An aspartate flanked by leucine and valine side chains marks the helical face addressed here on the acyl carrier protein of Sorangiineae bacterium MSr11954. The binder is a 116-residue nanobody (VHH), numbered sequentially along its chain rather than by an antibody scheme.

Target sequence: MASENDILSVVREIVRGTLKGDMLEDDADIFDAGATSLTVVDLQLQLEERLNRRAPTHRLMASPSIQGWATIYSSAQAGPAT

Starting design: EVQLVESGGGLVQAGGSLGLSCSASGLSVRDSILGWYRQAPGKQREFVARIFLLGTTYYADTVKGRFTISRDNAKNTVYLQMNSLKPEDTAVYYCSSIPEDLEEYWGQGTLVTVSS

This is the structural model for those sequences.
């Protein structure tokens, strides 16, 4: 099982890599950093494949930061939900 | 109207190679999340490969190292190069796209048959 710190590291890597914001703070709003709705879906799919976990798009849109997403994915079930 | 049209399917012997194309209209391949899926008879559709907005790729474990997804933005086309084909790769292959409207679009599929 991935720890919250392991999940945070992966979310940080993918978000910073996609937004090209190497120093993007964990609590920064990713829409302020240039994300669009398509960017959120793109990141969501990358994270699902890296973490083997799913989260609802509306929750990701409502907490649009590295830390917010790490918290969401930390509570998600591993693998496809049954 | 969005259309995705796959081509390049056919019969190939095990160990062989085949290249699939997916021509898009009504959307821009450059600004879309793109993927390939496949469905064997009697089975659920399964993920094969994805190329993300900035060009990062991801593959199902069963095809990793043998298949390559790519795109040509100028031709508005997505490709799947399949090498070292196995009979287990026999399926209808579908391309998919998620453009800016966030709807997922699908092609009609192209049949790939790998004989032993």
């Amino acid at each position: 099982m991935a720890s919250e710190n392991d999940i945070l590291s992966v979310v940080r890597e993918i978000v910073r890599g996609t937004l090209k914001g190497d120093m993007l703070e964990d609590d920064a709003d990713i829409f302020d950093a240039g994300a669009t709705s398509l960017t959120v879906v793109d990141l969501q799919l990358q994270l699902e494949e890296r973490l083997n976990r799913r989260a609802p798009t509306h929750r990701l849109m409502a907490s649009p930061s590295i830390q917010g997403w790490a918290t969401i994915y930390s509570s998600a079930q591993a693998g496809p939900a049954t | 109207e969005v259309q995705l049209v796959e081509s390049g399917g056919g019969l190939v012997q095990a160990g062989g190679s085949l290249g699939l194309s997916c021509s898009a209209s009504g959307l821009s391949v450059r600004d879309s999340i793109l993927g390939w899926y496949r469905q064997a008879p009697g089975k659920q559709r399964e993920f094969v490969a994805r190329i993300f907005l900035l060009g990062t790729t991801y593959y199902a474990d069963t095809v990793k190292g043998r298949f390559t997804i790519s795109r040509d933005n100028a031709k508005n086309t997505v490709y799947l190069q399949m090498n070292s084909l196995k009979p287990e790769d026999t399926a209808v292959y579908y391309c998919s796209s998620i453009p800016e409207d966030l709807e997922e679009y699908w092609g009609q599929g192209t049949l790939v048959t790998v004989s032993s």

All structures are computed, and each change in binding reflects how a model rates the predicted interface, not a measurement.

That aspartate, target D42, lies among L38, V41 and L45, with Q46 and E49 farther along. In the starting design, the binder's CDR1 contributes I33 and its CDR2 contributes R50, F52, L53, L54 and Y58. L54 reaches target T18, while L102 of CDR3 rests against target S37 and L38. Each variant is made from and compared with the reference, the best design so far, which is initially the starting design.

Under I33V in CDR1, predicted affinity for the target goes down. The isoleucine spans target L38, V41, D42 and L45, whereas valine, one carbon shorter, reaches only D42. Losing the three hydrophobic partners is the likely cost, and I33 stays.

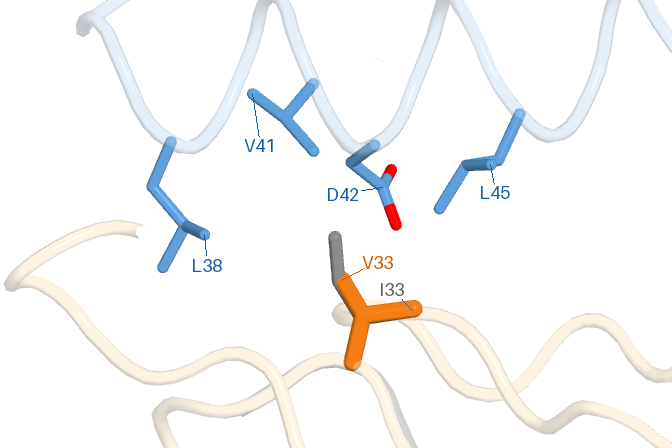
I33V beside target L38, V41, D42 and L45, with the old side chain in gray, the new one in orange and target residues in blue. Throughout, dashed lines are the polar contacts of just the one model drawn; the text goes by what most predictions agree on, which may be fewer bonds.

L53M in the binder's CDR2 is expected to lower affinity sharply. The leucine lies against target L38 and D42 and makes a backbone hydrogen bond to D42; with methionine, the model cannot place the binder reliably. Both side chains are hydrophobic, which suggests that leucine's shape matters.

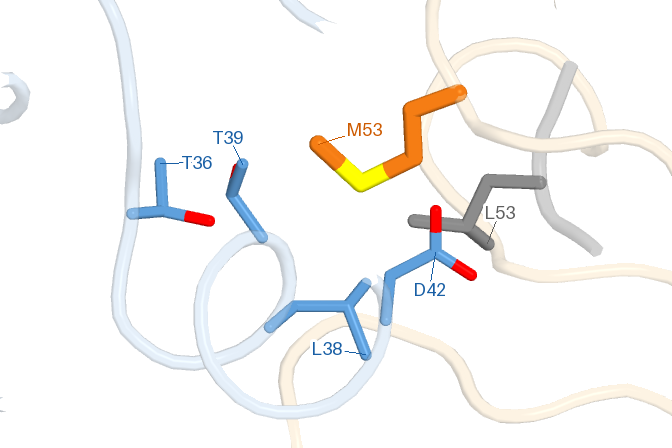
L53M with target T36, L38, T39 and D42.

Combining F52M and L53F in CDR2 appears strongly detrimental to predicted binding. F52 normally covers target D42, L45 and Q46, next to the contacts of L53. Moving the aromatic ring one position along leaves no dependable bound structure, and the effects of the two replacements cannot be separated.

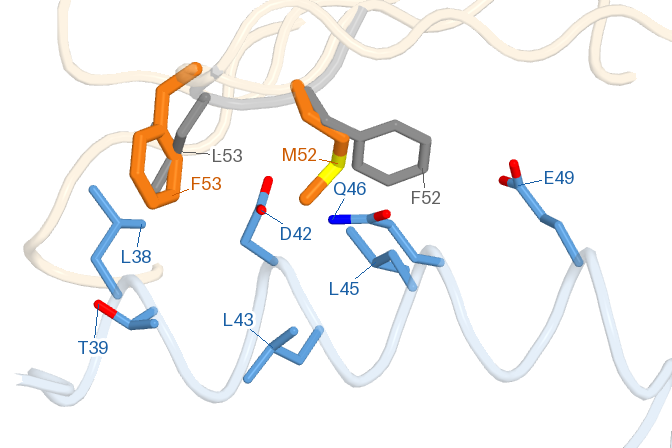
F52M and L53F laid onto the earlier design's pose, with target residues including L38, D42, L45 and Q46.

The E100L variant, altered in CDR3, is predicted to lose affinity. The glutamate only grazes target L38, and although leucine might seem a natural partner there, the binder's position becomes uncertain. So marginal a contact does not explain the result.

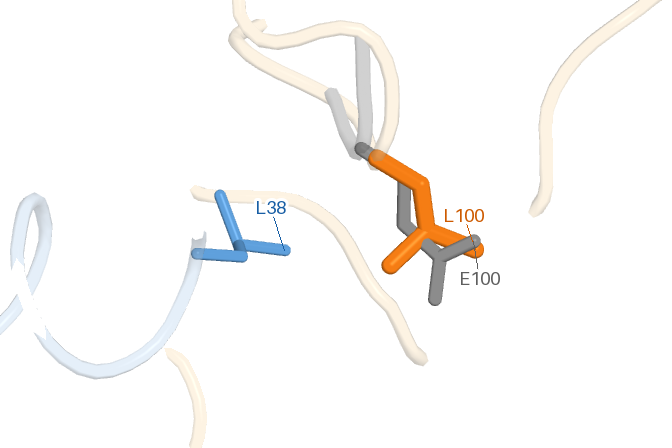
E100L near target L38.

Under F52K, modelled affinity falls steeply. A lysine could in principle pair with target D42 or E49, but no convincing complex emerges. A flexible, charged chain is probably a poor substitute for the flat ring covering D42, L45 and Q46.

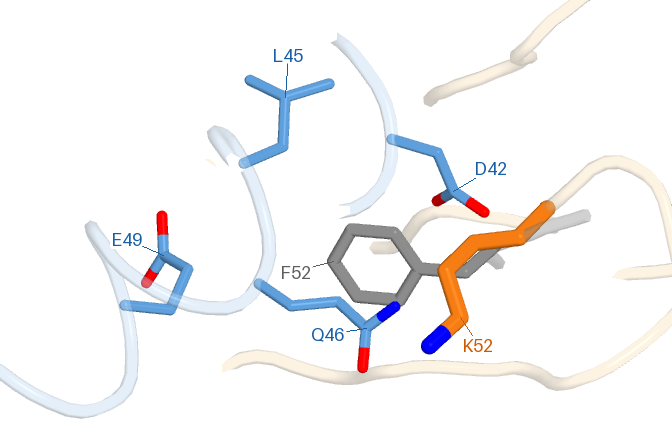
F52K with target D42, L45, Q46 and E49.

R50V in CDR2 is expected to weaken binding greatly. The arginine both lies along target L45 and forms a salt bridge with E49. Valine is short and uncharged, which plausibly explains why the variant finds no well-defined docking position.

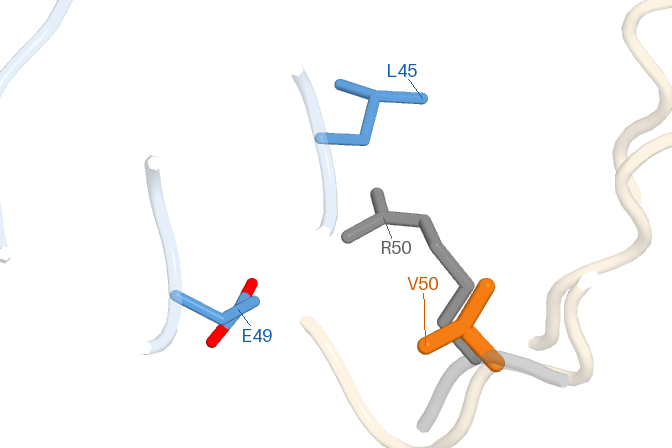
R50V with target L45 and E49.

The pair R30S in CDR1 and P99G in CDR3 appears inconsequential for predicted binding. Neither residue at position 30 touches the target consistently, and glycine at 99 brushes target L38 much as proline does. These peripheral positions seem tolerant, but the variant offers no gain, so the starting design remains the reference.

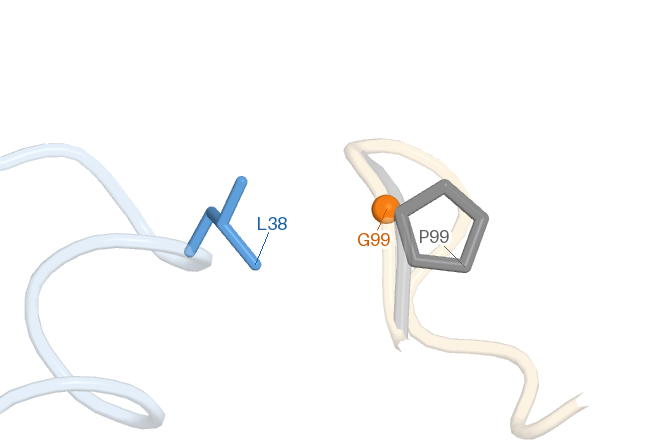
P99G near target L38.

The F52V variant is predicted to lose much of its affinity. Valine keeps the position hydrophobic but offers far less surface to target D42, L45 and Q46, and the complex is no longer modelled with confidence. Hydrophobic character alone seems insufficient here.

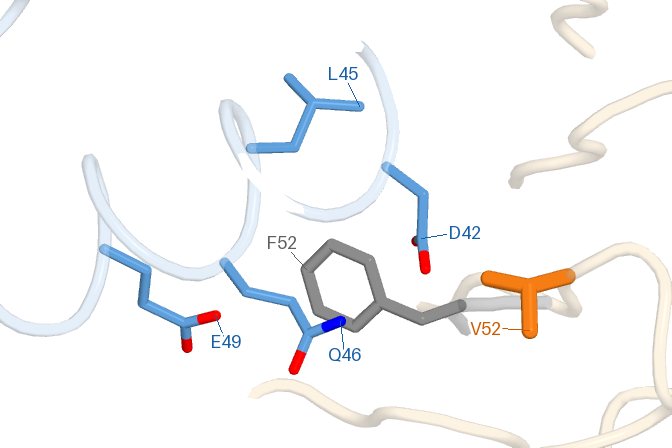
F52V with target D42, L45, Q46 and E49.

Under T56S in CDR2, computed affinity goes up. The threonine has no consistent partner, while serine makes light contact with target Q46. Removing the methyl group may let this small polar residue approach the glutamine, though the contact is thin evidence for a mechanism. This variant becomes the reference.

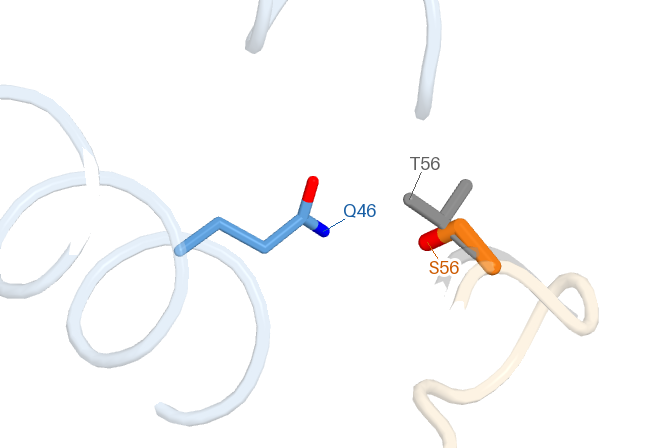
T56S near target Q46.

F52Y together with Y58D, both in CDR2, is expected to raise affinity. Tyrosine preserves the ring's contacts with target D42, L45 and Q46, and its added hydroxyl may suit these partly polar surroundings. Aspartate at 58 still touches target E49, despite sharing its negative charge. The unchanged partners do not explain the gain, and neither replacement can be credited alone. Both enter the reference.

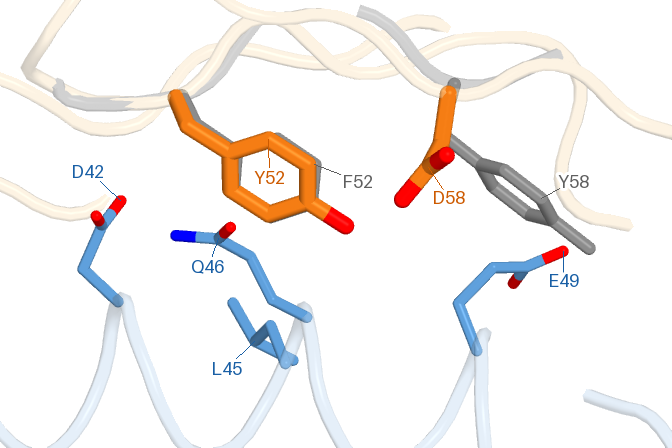
F52Y and Y58D with target D42, L45, Q46 and E49.

S56N in CDR2, combined with E104T in CDR3, appears beneficial to predicted binding. The longer asparagine turns serine's light contact with target Q46 into a hydrogen bond, a pairing well suited to two amides. Position 104 has no steady partner before or after. The new bond is the more evident explanation, although it is not tested in isolation. The reference now takes on both replacements.

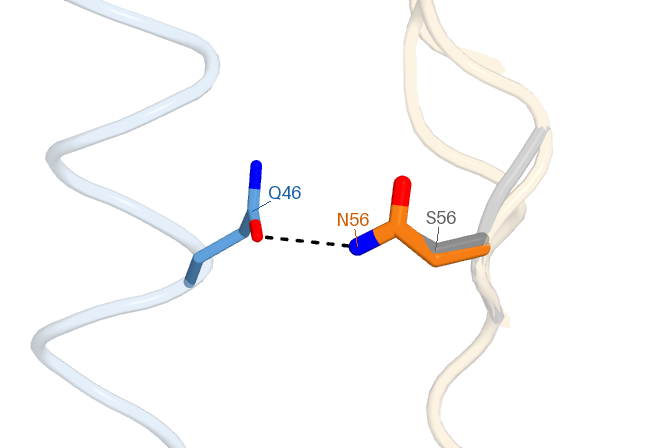
S56N near target Q46.

The variant carrying Y52R and N56H is predicted to lose affinity heavily. It exchanges both the ring over target D42, L45 and Q46 and the amide bonded to Q46, and yields no trustworthy pose. As with F52K, a positive charge at 52 brings no evident benefit beside the acidic residues, though the histidine may share the blame.

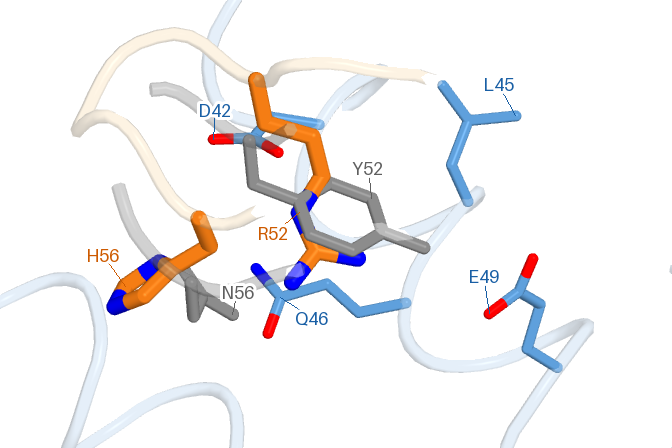
Y52R and N56H with target D42, L45, Q46 and E49.

Under R50N, predicted affinity drops markedly. Asparagine keeps neither the contact with target L45 nor the salt bridge to E49. A close approach between binder D58 and target E49, a like-charge pair present in the reference, also disappears without rescuing the variant. Together with R50V, this suggests that position 50 needs arginine's reach, its charge or both.

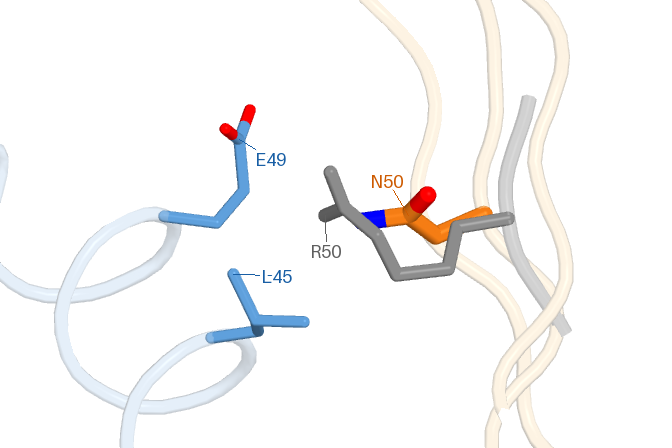
R50N with target L45 and E49.

Y52W with L53I is expected to reduce affinity severely. Tryptophan enlarges the ring that covers target D42, L45 and Q46, while isoleucine moves the branch point of the side chain facing L38 and D42. Both changes are chemically conservative, yet the binding geometry becomes unreliable. A tight shape requirement is plausible at either position or both.

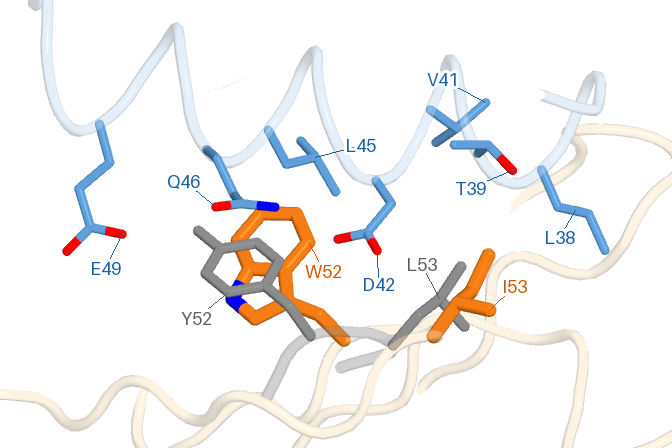
Y52W and L53I with target residues including L38, D42, L45 and Q46.

D31Y paired with I33V in CDR1 appears detrimental to predicted binding. Tyrosine at 31 only skims target L38, as the aspartate does, and V33 again retains just D42 among the isoleucine's partners. Binder I98 gains a contact with target V41, apparently too little to compensate. The outcome matches the earlier loss with I33V alone, and the reference is unchanged.

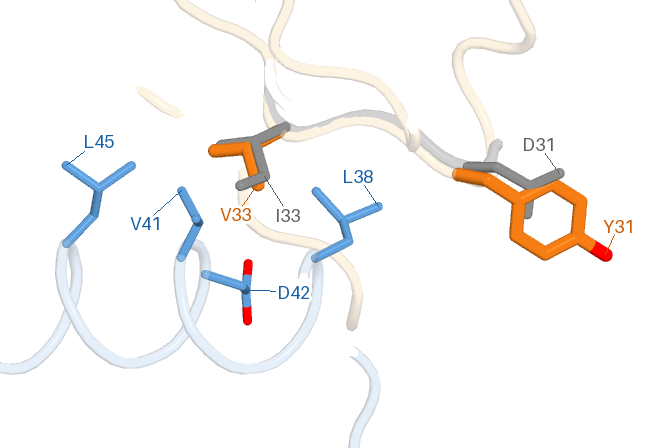
I33V and D31Y with target L38, V41, D42 and L45.

The variant with Y52F and N56T is predicted to bind far more weakly. Both positions return to their starting residues: phenylalanine keeps the contacts with target D42, L45 and Q46, but threonine only grazes Q46 and loses the hydrogen bond. That bond, the tyrosine hydroxyl or both may account for the difference; retaining D58 and T104 does not prevent it.

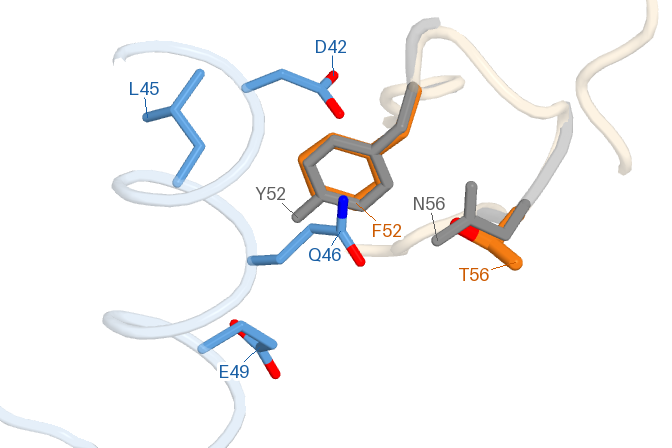
Y52F and N56T with target D42, L45, Q46 and E49.

The best design overall is therefore the reference established by S56N and E104T. It differs from the start by F52Y, T56N, Y58D and E104T, its interface is modelled with confidence, and its predicted binding is far stronger.

Final design: EVQLVESGGGLVQAGGSLGLSCSASGLSVRDSILGWYRQAPGKQREFVARIYLLGNTDYADTVKGRFTISRDNAKNTVYLQMNSLKPEDTAVYYCSSIPEDLETYWGQGTLVTVSS

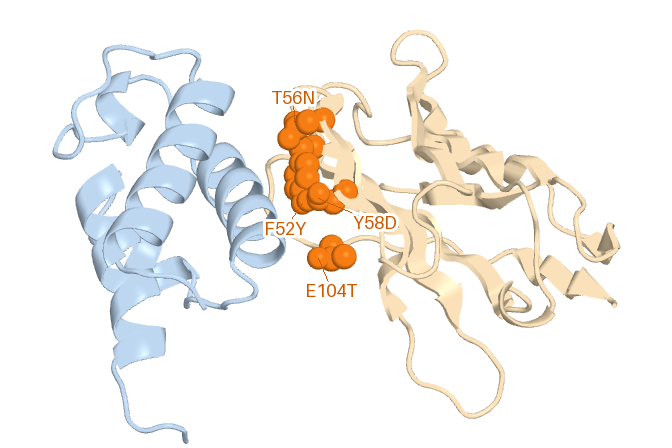
The whole final complex, with the target in pale blue, the binder in pale orange and side chains that differ from the start as orange spheres.

For this target, the predictions favor close hydrophobic and aromatic coverage around D42, bordered by polar contacts to Q46 and E49. In the binder, that means isoleucine at 33 to span target L38, V41 and L45, and leucine at 53 to fit against L38 and D42. Position 52 is best served by a single aromatic ring, tyrosine in the best design. Arginine at 50 supplies the salt bridge to target E49, and asparagine at 56 the hydrogen bond to Q46. Binder L54 and L102 complete the interface but are never varied, while the separate contributions of D58 and T104 remain unknown.

The predictions argue against shortening the binder's I33 or R50, placing a small or positively charged side chain at 52, and replacing E100 with leucine. They also discourage reshaping L53, since every variant that does so fares much worse in the model, even when the replacement is hydrophobic and similar in size.